The target was a putative bacterial enzyme, possibly a single domain of it.

Target sequence: MNPNPRPRPFHQVDVFAGLAYRGNPLAVVLDAQGLDAATMQHFANWTNLSETTFLLPPRDPRADYRVRIFTGSEEFPFAGHPTLGSAHTWLESGGVPKSDGCVVQECAAGLVRIKRDGGRLALPRRP

Starting binder sequence: EKNYIYFIEDKDGNLLFIHVIKDKKYYKVKIYSFKNEKLRVKVDKKGRLLIYDKDGKLKYIIDKDGKVEIID

The two are predicted to dock like this:
């Protein structure tokens, strides 16, 4: 179905910036409800960045948001850099996590817990 | 400064991306047309974005609240 045209907050973020050369920038569309996969893929191609992510309302009530992750040519079920960049962008834009210690992302690979520690974000390693 | 993206589908199913950066005094607008249509943007005194084709025909209006009207 055709998306309802409305303004959607959009950010380009450099998840690993801090050196003389640039990190691996990420484009984030914070409100992607109503967009179909073909539109998301075409937009990701147009950005000409390594990845573009699209944030959506979660289907699972345990998640803070759902994300879809695209390169210029295909969708991935999960990728670490886009996960960290999306969580950062969501928080900086006023997202309020359901749990104090983490952000919970829903993606095609399932629920991903993103640990929050002193304002830093990390993917947990298996114990 | 605010950063928005619009995804618009015309009556024939062709996609249009409109990237808007809103500054205190003016707008920066980038447009991508899947059918390679050259589009021009003007801002009126009410703060609306008026989007014209190369022949000067009005195609889209984005009002100050972000609501889109498709003229074509």
């Amino acid at each position: 179905m055709n998306p309802n045209p409305r303004p959607r907050p959009f950010h380009q973020v450099d998840v690993f910036a801090g050196l003389a050369y640039r990190g691996n920038p990420l484009a984030v569309v914070l409100d992607a409800q109503g967009l179909d996969a073909a539109t998301m893929q075409h937009f990701a191609n147009w950005t000409n960045l390594s990845e573009t992510t699209f944030l959506l309302p979660p289907r699972d009530p345990r998640a803070d948001y759902r994300v879809r992750i695209f390169t210029g040519s295909e969708e991935f079920p999960f990728a670490g850099h886009p996960t960290l960049g999306s969580a950062h962008t969501w928080l900086e834009s006023g997202g309020v996590p359901k749990s104090d210690g983490c952000v919970v992302q829903e993606c095609a690979a399932g629920l991903v817990r993103i640990k929050r520690d002193g304002g830093r974000l990390a993917l947990p390693r298996r114990p | 400064e605010k950063n928005y993206i619009y995804f618009i589908e015309d009556k024939d199913g062709n996609l249009l991306f409109i990237h808007v950066i809103k500054d205190k005094k003016y707008y920066k607008v980038k447009i991508y047309s899947f059918k390679n249509e050259k589009l021009r943007v003007k801002v009126d005194k009410k703060g609306r974005l008026l989007i014209y084709d190369k022949d000067g025909k009005l195609k889209y209006i984005i009002d100050k609240d972000g609501k889109v009207e498709i003229i074509d």

All structures and binding effects described here were predicted by computation, and none is an experimental finding.

## Mutant 1: E9→I and Y32→G

The binder's E9, in strand 1, lay against the target's N2, and its Y32, in strand 3, rested on the target's W46. With both substituted, binding was expected to fall far below that of the starting design, which remained the reference. No reliable complex emerged. Isoleucine removed a charge beside a polar neighbour, while glycine removed a ring and may have loosened the strand. Either could have been responsible.

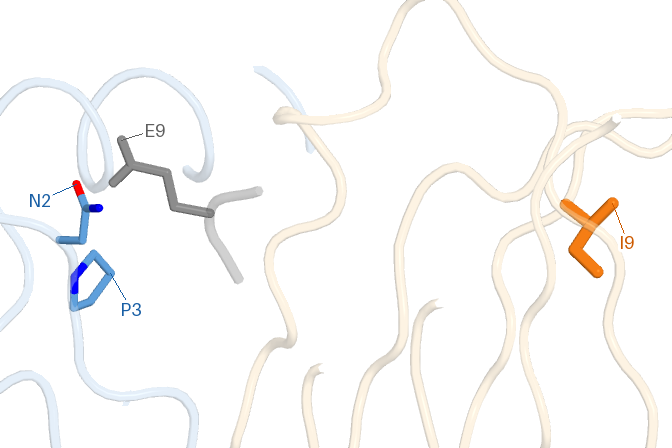
E9→I beside target N2 and P3, overlaid on the reference pose, with the old side chain gray, the new one orange and target residues blue. Throughout, dashed lines are the polar contacts of just the one model drawn; the discussion ignores those that don't recur across predictions.

## Mutant 2: I5→E

The binder's I5 sat in strand 1, hydrogen-bonded backbone to backbone with the target's R8 and in contact with its R8, F10, V29 and F43. Glutamate here brought a large predicted loss of affinity. The binder could no longer be placed with confidence, probably because a charge is costly to bury in so nonpolar a patch, even with an arginine nearby.

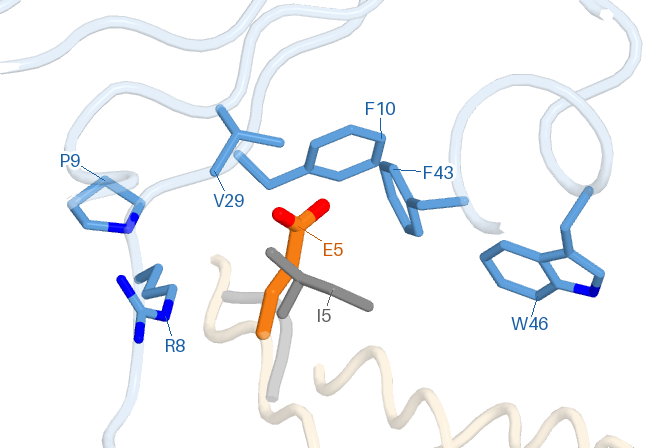
I5→E overlaid on the reference pose, near target R8, F10, V29 and F43.

## Mutant 3: F7→E

Further along strand 1, the binder's F7 met the target's R8, L35, T39 and F43. With glutamate in its place, the target was predicted to find the binder a far looser partner. The binding mode became uncertain. As at position 5, the likely cause was a carboxylate set among largely hydrophobic neighbours.

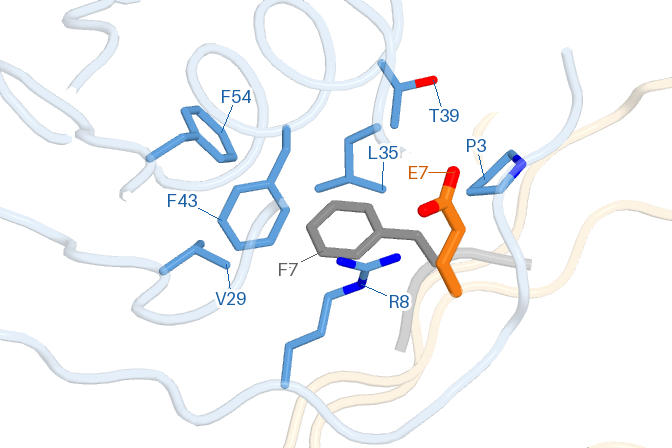
F7→E overlaid on the reference pose, near target R8, L35, T39 and F43.

## Mutant 4: F7→Y

This substitution added only a hydroxyl to the binder ring that lay against the target's R8, L35, T39 and F43. Binding was expected to drop sharply relative to the reference, and no dependable pose was found. Aromatic character alone was therefore insufficient. The site may have lacked room for the hydroxyl, or a partner to hydrogen-bond with it.

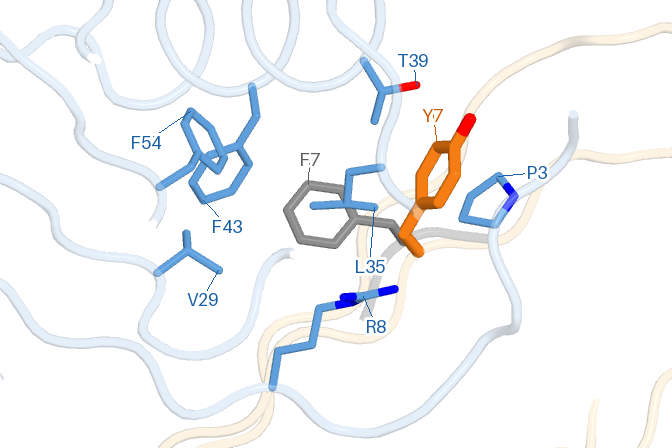
F7→Y overlaid on the reference pose, near target R8, L35, T39 and F43.

## Mutant 5: Y6→A and V68→A

The binder's Y6, in strand 1, covered the target's R6 and P7, while its V68, in strand 7, touched the target's P5. The double substitution gave a large predicted affinity loss and left no convincing complex. Trimming both side chains plausibly withdrew support from the target's proline-rich N-terminal loop, though their separate shares were unknown.

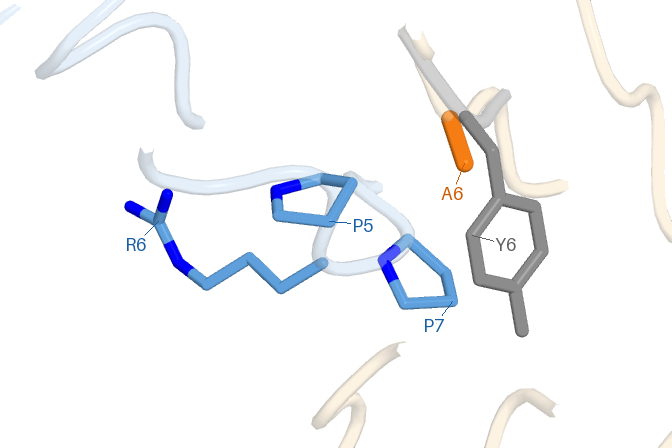
Y6→A with target P5, R6 and P7.

## Mutant 6: F17→Y

In strand 2, the binder's F17 sat against H42, F43 and W46 on a target helix. Tyrosine was predicted to make the binder a looser partner, so the starting design remained the reference. The new ring kept those contacts and added hydrogen bonds to the target's H42 and the backbone of its F43. These may not have repaid the cost of taking a hydroxyl out of water.

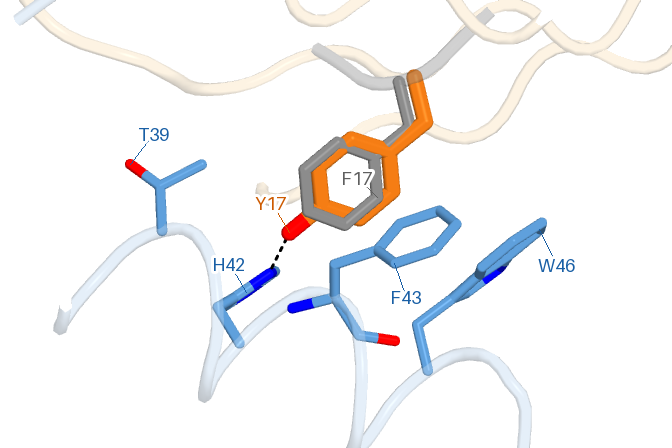
F17→Y with target T39, H42, F43 and W46.

## Mutant 7: I18→V and F34→L

The binder's I18, in strand 2, had no persistent contact with the target, and its loop residue F34 leaned on the target's H42. With both substitutions, binding was expected to increase, and this mutant became the reference. V18 also made no lasting contact, and L34 still met H42. A ring was evidently dispensable at position 34, but the contacts did not explain the gain or show which substitution supplied it.

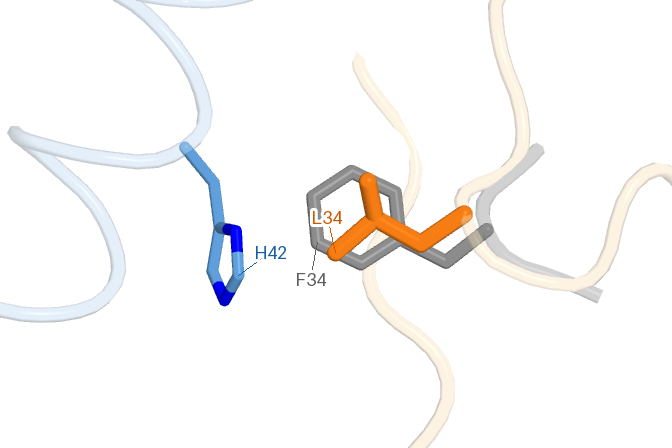
F34→L with target H42.

## Mutant 8: N3→V and L15→P

The binder's N3, in strand 1, touched the target's F10, paired with it backbone to backbone, and made a further hydrogen bond to its main chain. The binder's L15, in strand 2, contacted the target's T39. Substituting both produced a predicted loss of affinity.

V3 kept the pairing and packing but, lacking a polar side chain, lost the further bond. P15 left T39 and only grazed the target's H42, while the binder's F7 gained the target's V29. The lost contacts could have mattered, as could proline's poor fit in a strand.

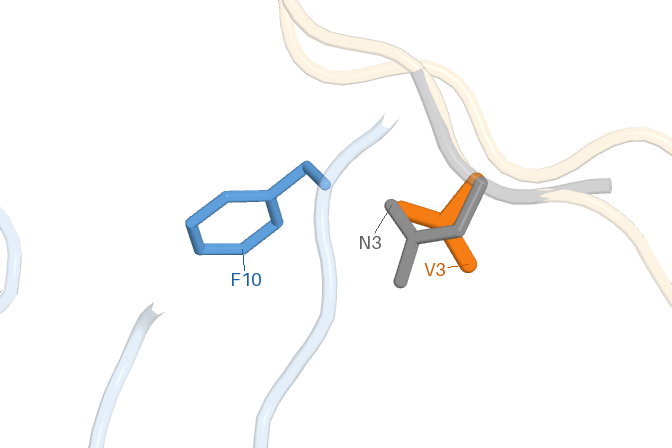
N3→V with target F10.

## Mutant 9: Y32→F

Here the binder's Y32, resting on the target's W46, lost its hydroxyl. The target was predicted to find this an essentially unchanged partner, and the substitution was not carried forward. F32 still lay on W46, and the binder's L15 picked up the target's H42. The hydroxyl appeared to contribute little.

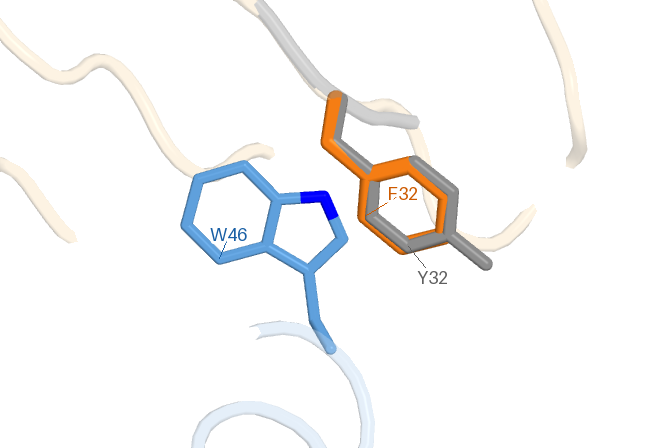
Y32→F with target W46.

## Mutant 10: F7→Y and H19→D

The binder's F7 contacted the target's R8, L35, T39 and F43, and its H19, in strand 2, touched the target's F10. With both replaced, binding was expected to fall far below the reference. No trustworthy pose remained. F7→Y had done the same alone in the starting design, so this mutant said little about aspartate at position 19.

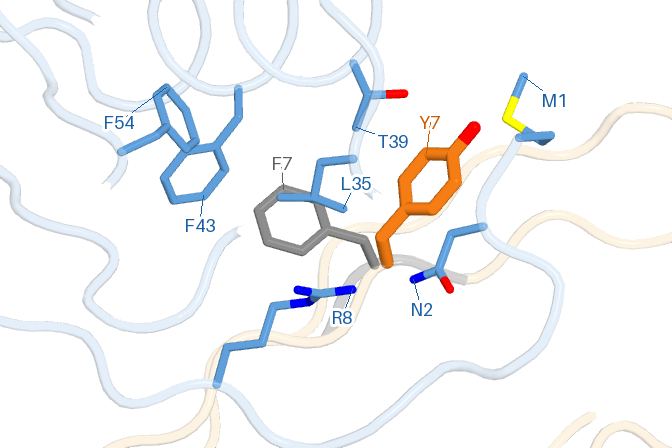
F7→Y overlaid on the reference pose, near target R8, L35, T39 and F43.

## Mutant 11: Y4→W and F7→L

Both positions lay in binder strand 1, Y4 against the target's P7 and P9, and F7 against its R8, L35, T39 and F43. The pair brought a large predicted affinity loss, with no well-defined complex. Tryptophan may have been too bulky beside the prolines, or leucine the wrong shape for its site. The two effects could not be separated.

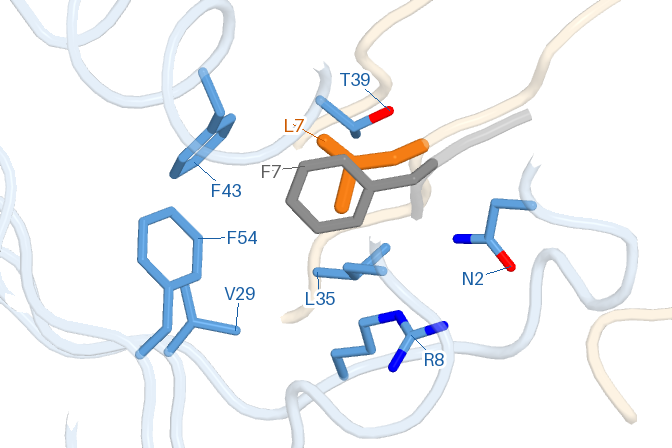
F7→L with target R8, L35, T39 and F43.

## Mutant 12: L15→N

The binder's L15, which touched the target's T39, was now substituted alone. Asparagine was predicted to make the binder a looser partner. N15 held no consistent target contact, and the binder's N3 lost its additional hydrogen bond to the target's F10 backbone. Together with the earlier proline mutant, this suggested that leucine's nonpolar reach to T39 was useful.

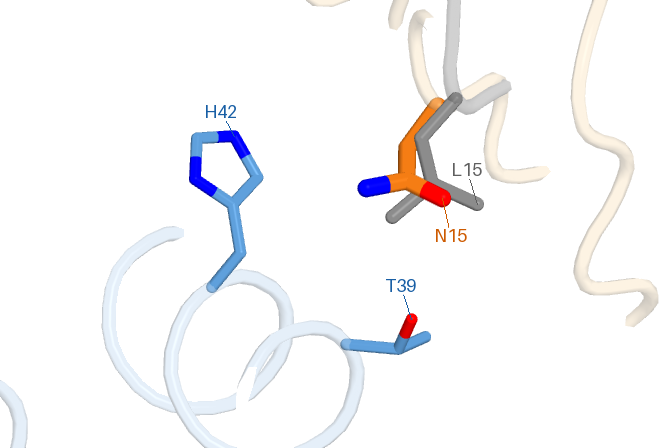
L15→N with target T39 and H42.

## Mutant 13: F7→V and Y32→M

Two binder rings were replaced: F7, against the target's R8, L35, T39 and F43, and Y32, against its W46. Binding was expected to stay about level with the reference, which was retained.

V7 reached only L35, and the binder's I8 lost the target's P5. M32 stayed on W46, which the binder's H19 and K30 now also touched. Better packing around W46 may have offset the smaller residue at position 7, or valine may simply have been tolerated. Either way, F7 was replaceable in this combination.

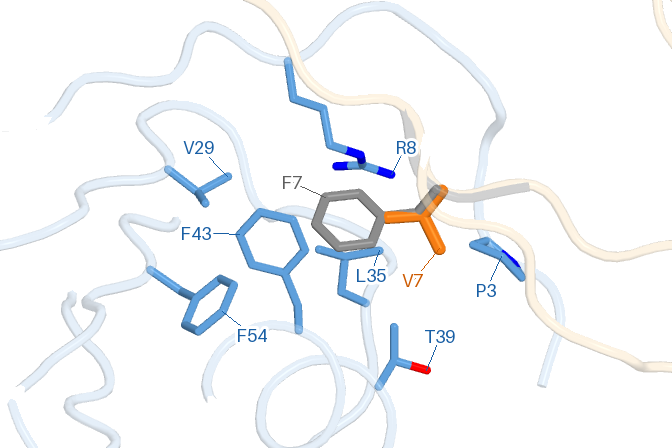
F7→V with target R8, L35, T39 and F43.

## Mutant 14: Y32→K

Lysine replaced the binder tyrosine that lay on the target's W46. The result was a predicted gain in affinity, and this mutant became the reference. K32 kept the W46 contact and the binder's K30 joined it, although the binder's N3 lost its additional bond to the target's F10 backbone. Lysine can lay its methylenes along an indole and bring its charge near the ring. Such a cation–π interaction might explain its advantage over tyrosine and phenylalanine.

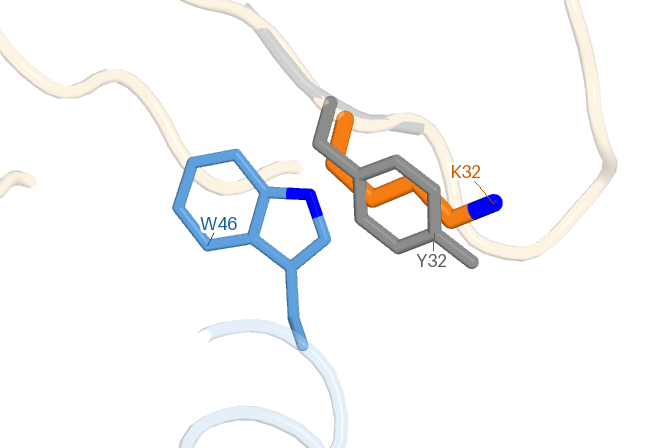
Y32→K with target W46.

## Mutant 15: H19→N

In the new reference, the binder's H19 touched the target's F10 and W46. Asparagine was predicted to make the binder a tighter partner, and it was carried into the next reference. N19 kept those neighbours, and the binder's N3 regained its bond to the F10 backbone. The smaller amide may have fitted better between the aromatics and let strand 1 settle.

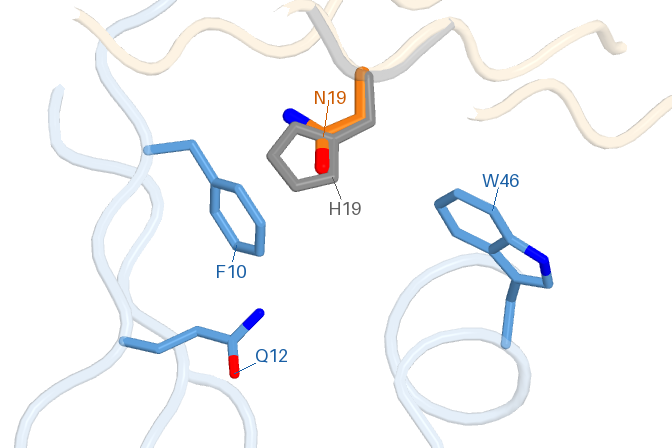
H19→N with target F10, Q12 and W46.

## Mutant 16: E9→F

The binder's E9, beside the target's N2, was substituted alone. Binding was expected to decrease steeply from the reference, and no credible pose was obtained. Both hydrophobic replacements here had now accompanied large predicted losses, suggesting a need for polarity or charge. The modest N2 contact did not explain the size of the effect.

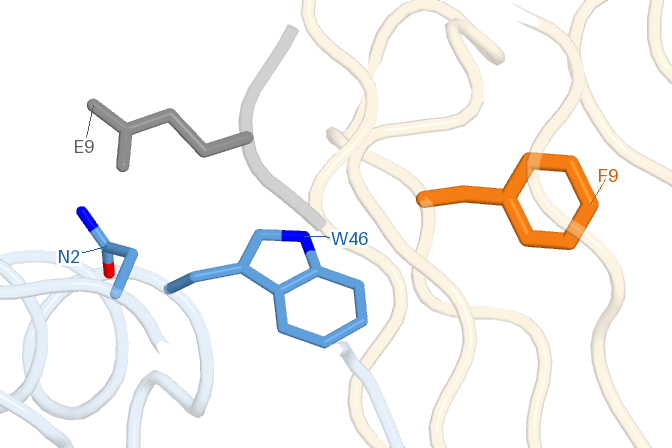
E9→F overlaid on the reference pose, with target N2 and W46.

## Mutant 17: K32→I and L34→Y

The binder's K32 lay on the target's W46, and its L34 on the target's H42. Substituting both gave a large predicted affinity loss. Yet I32 and Y34 kept the same partners, and the binder's F7 and L15 gained the target's V29 and H42, respectively. The contacts therefore did not account for the result. Losing lysine's charge and reach, or adding a bulky phenol beside H42, could each have contributed.

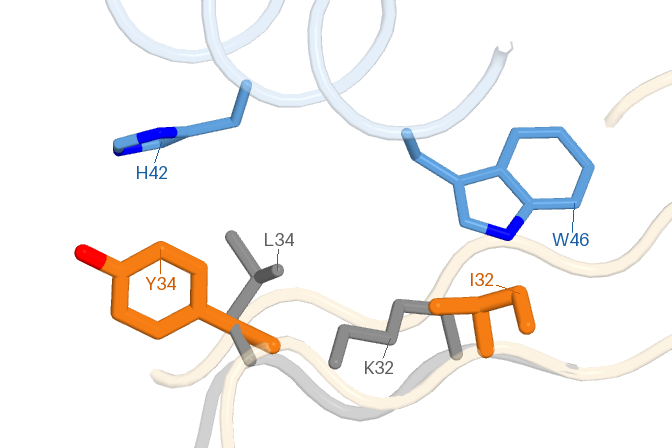
K32→I and L34→Y with target H42 and W46.

## Mutant 18: Y6→F

This substitution removed the hydroxyl from the binder's Y6, which covered the target's R6 and P7. The target was predicted to find the binder much the same partner, and the reference was kept. F6 made the same contacts, suggesting that the ring did the work.

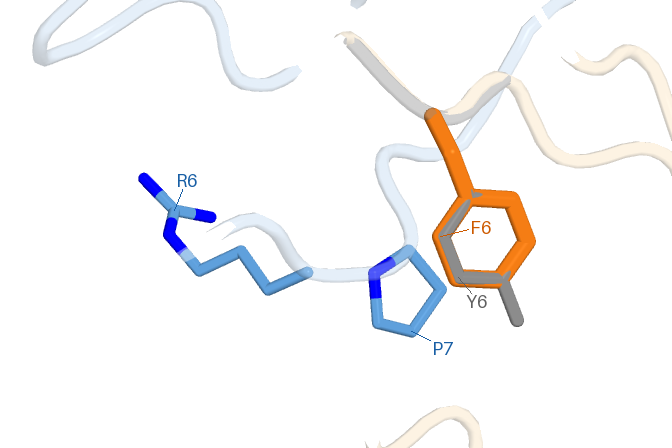
Y6→F with target R6 and P7.

## The resulting design

The best design was mutant 15, carrying I18→V, H19→N, Y32→K and F34→L. It had a confidently modelled interface and was predicted to bind far better than the starting design.

Final binder sequence: EKNYIYFIEDKDGNLLFVNVIKDKKYYKVKIKSLKNEKLRVKVDKKGRLLIYDKDGKLKYIIDKDGKVEIID

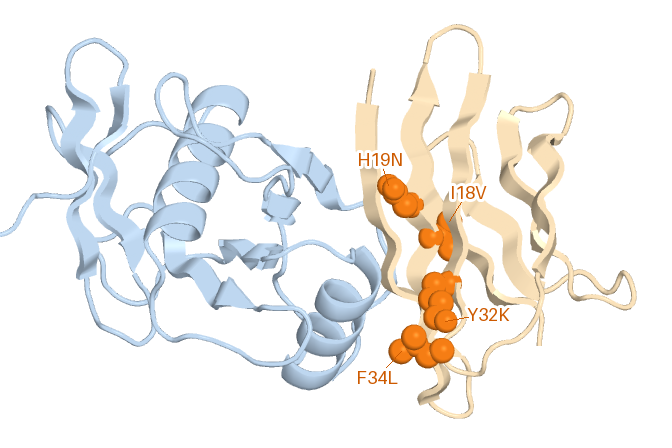
The final complex, with the target pale blue, the binder pale orange and side chains that differ from the start as orange spheres.

## What the predictions favored

The predictions favored a binder strand paired with the target's R8 and F10 through the backbones of I5 and N3. On that strand, position 5 called for a hydrophobic side chain facing the target's F10, V29 and F43. Position 7 suited phenylalanine, with valine tolerated alongside M32, and position 9 was best left as glutamate. Tyrosine and phenylalanine served equally at position 6. The binder's Y4 and V68 lay against target prolines, but neither was tested alone.

Along the target's helix, the favored binder residues were leucine at 15 against T39 and phenylalanine at 17 against H42, F43 and W46. Leucine at 34 met H42, though its predicted benefit was never separated from that of V18. The gains traceable to single substitutions both came around the target's W46: a long, positively charged lysine at binder position 32, accompanied by K30, and a small, neutral asparagine at 19.

The predictions argued against glutamate at binder positions 5 and 7, tyrosine at 7 and 17, asparagine at 15 and bulky hydrophobic residues at 9. They also disfavored the pairs Y6→A with V68→A, N3→V with L15→P, Y4→W with F7→L, and K32→I with L34→Y. Added contacts or hydrogen bonds were not, by themselves, a dependable sign of better predicted binding.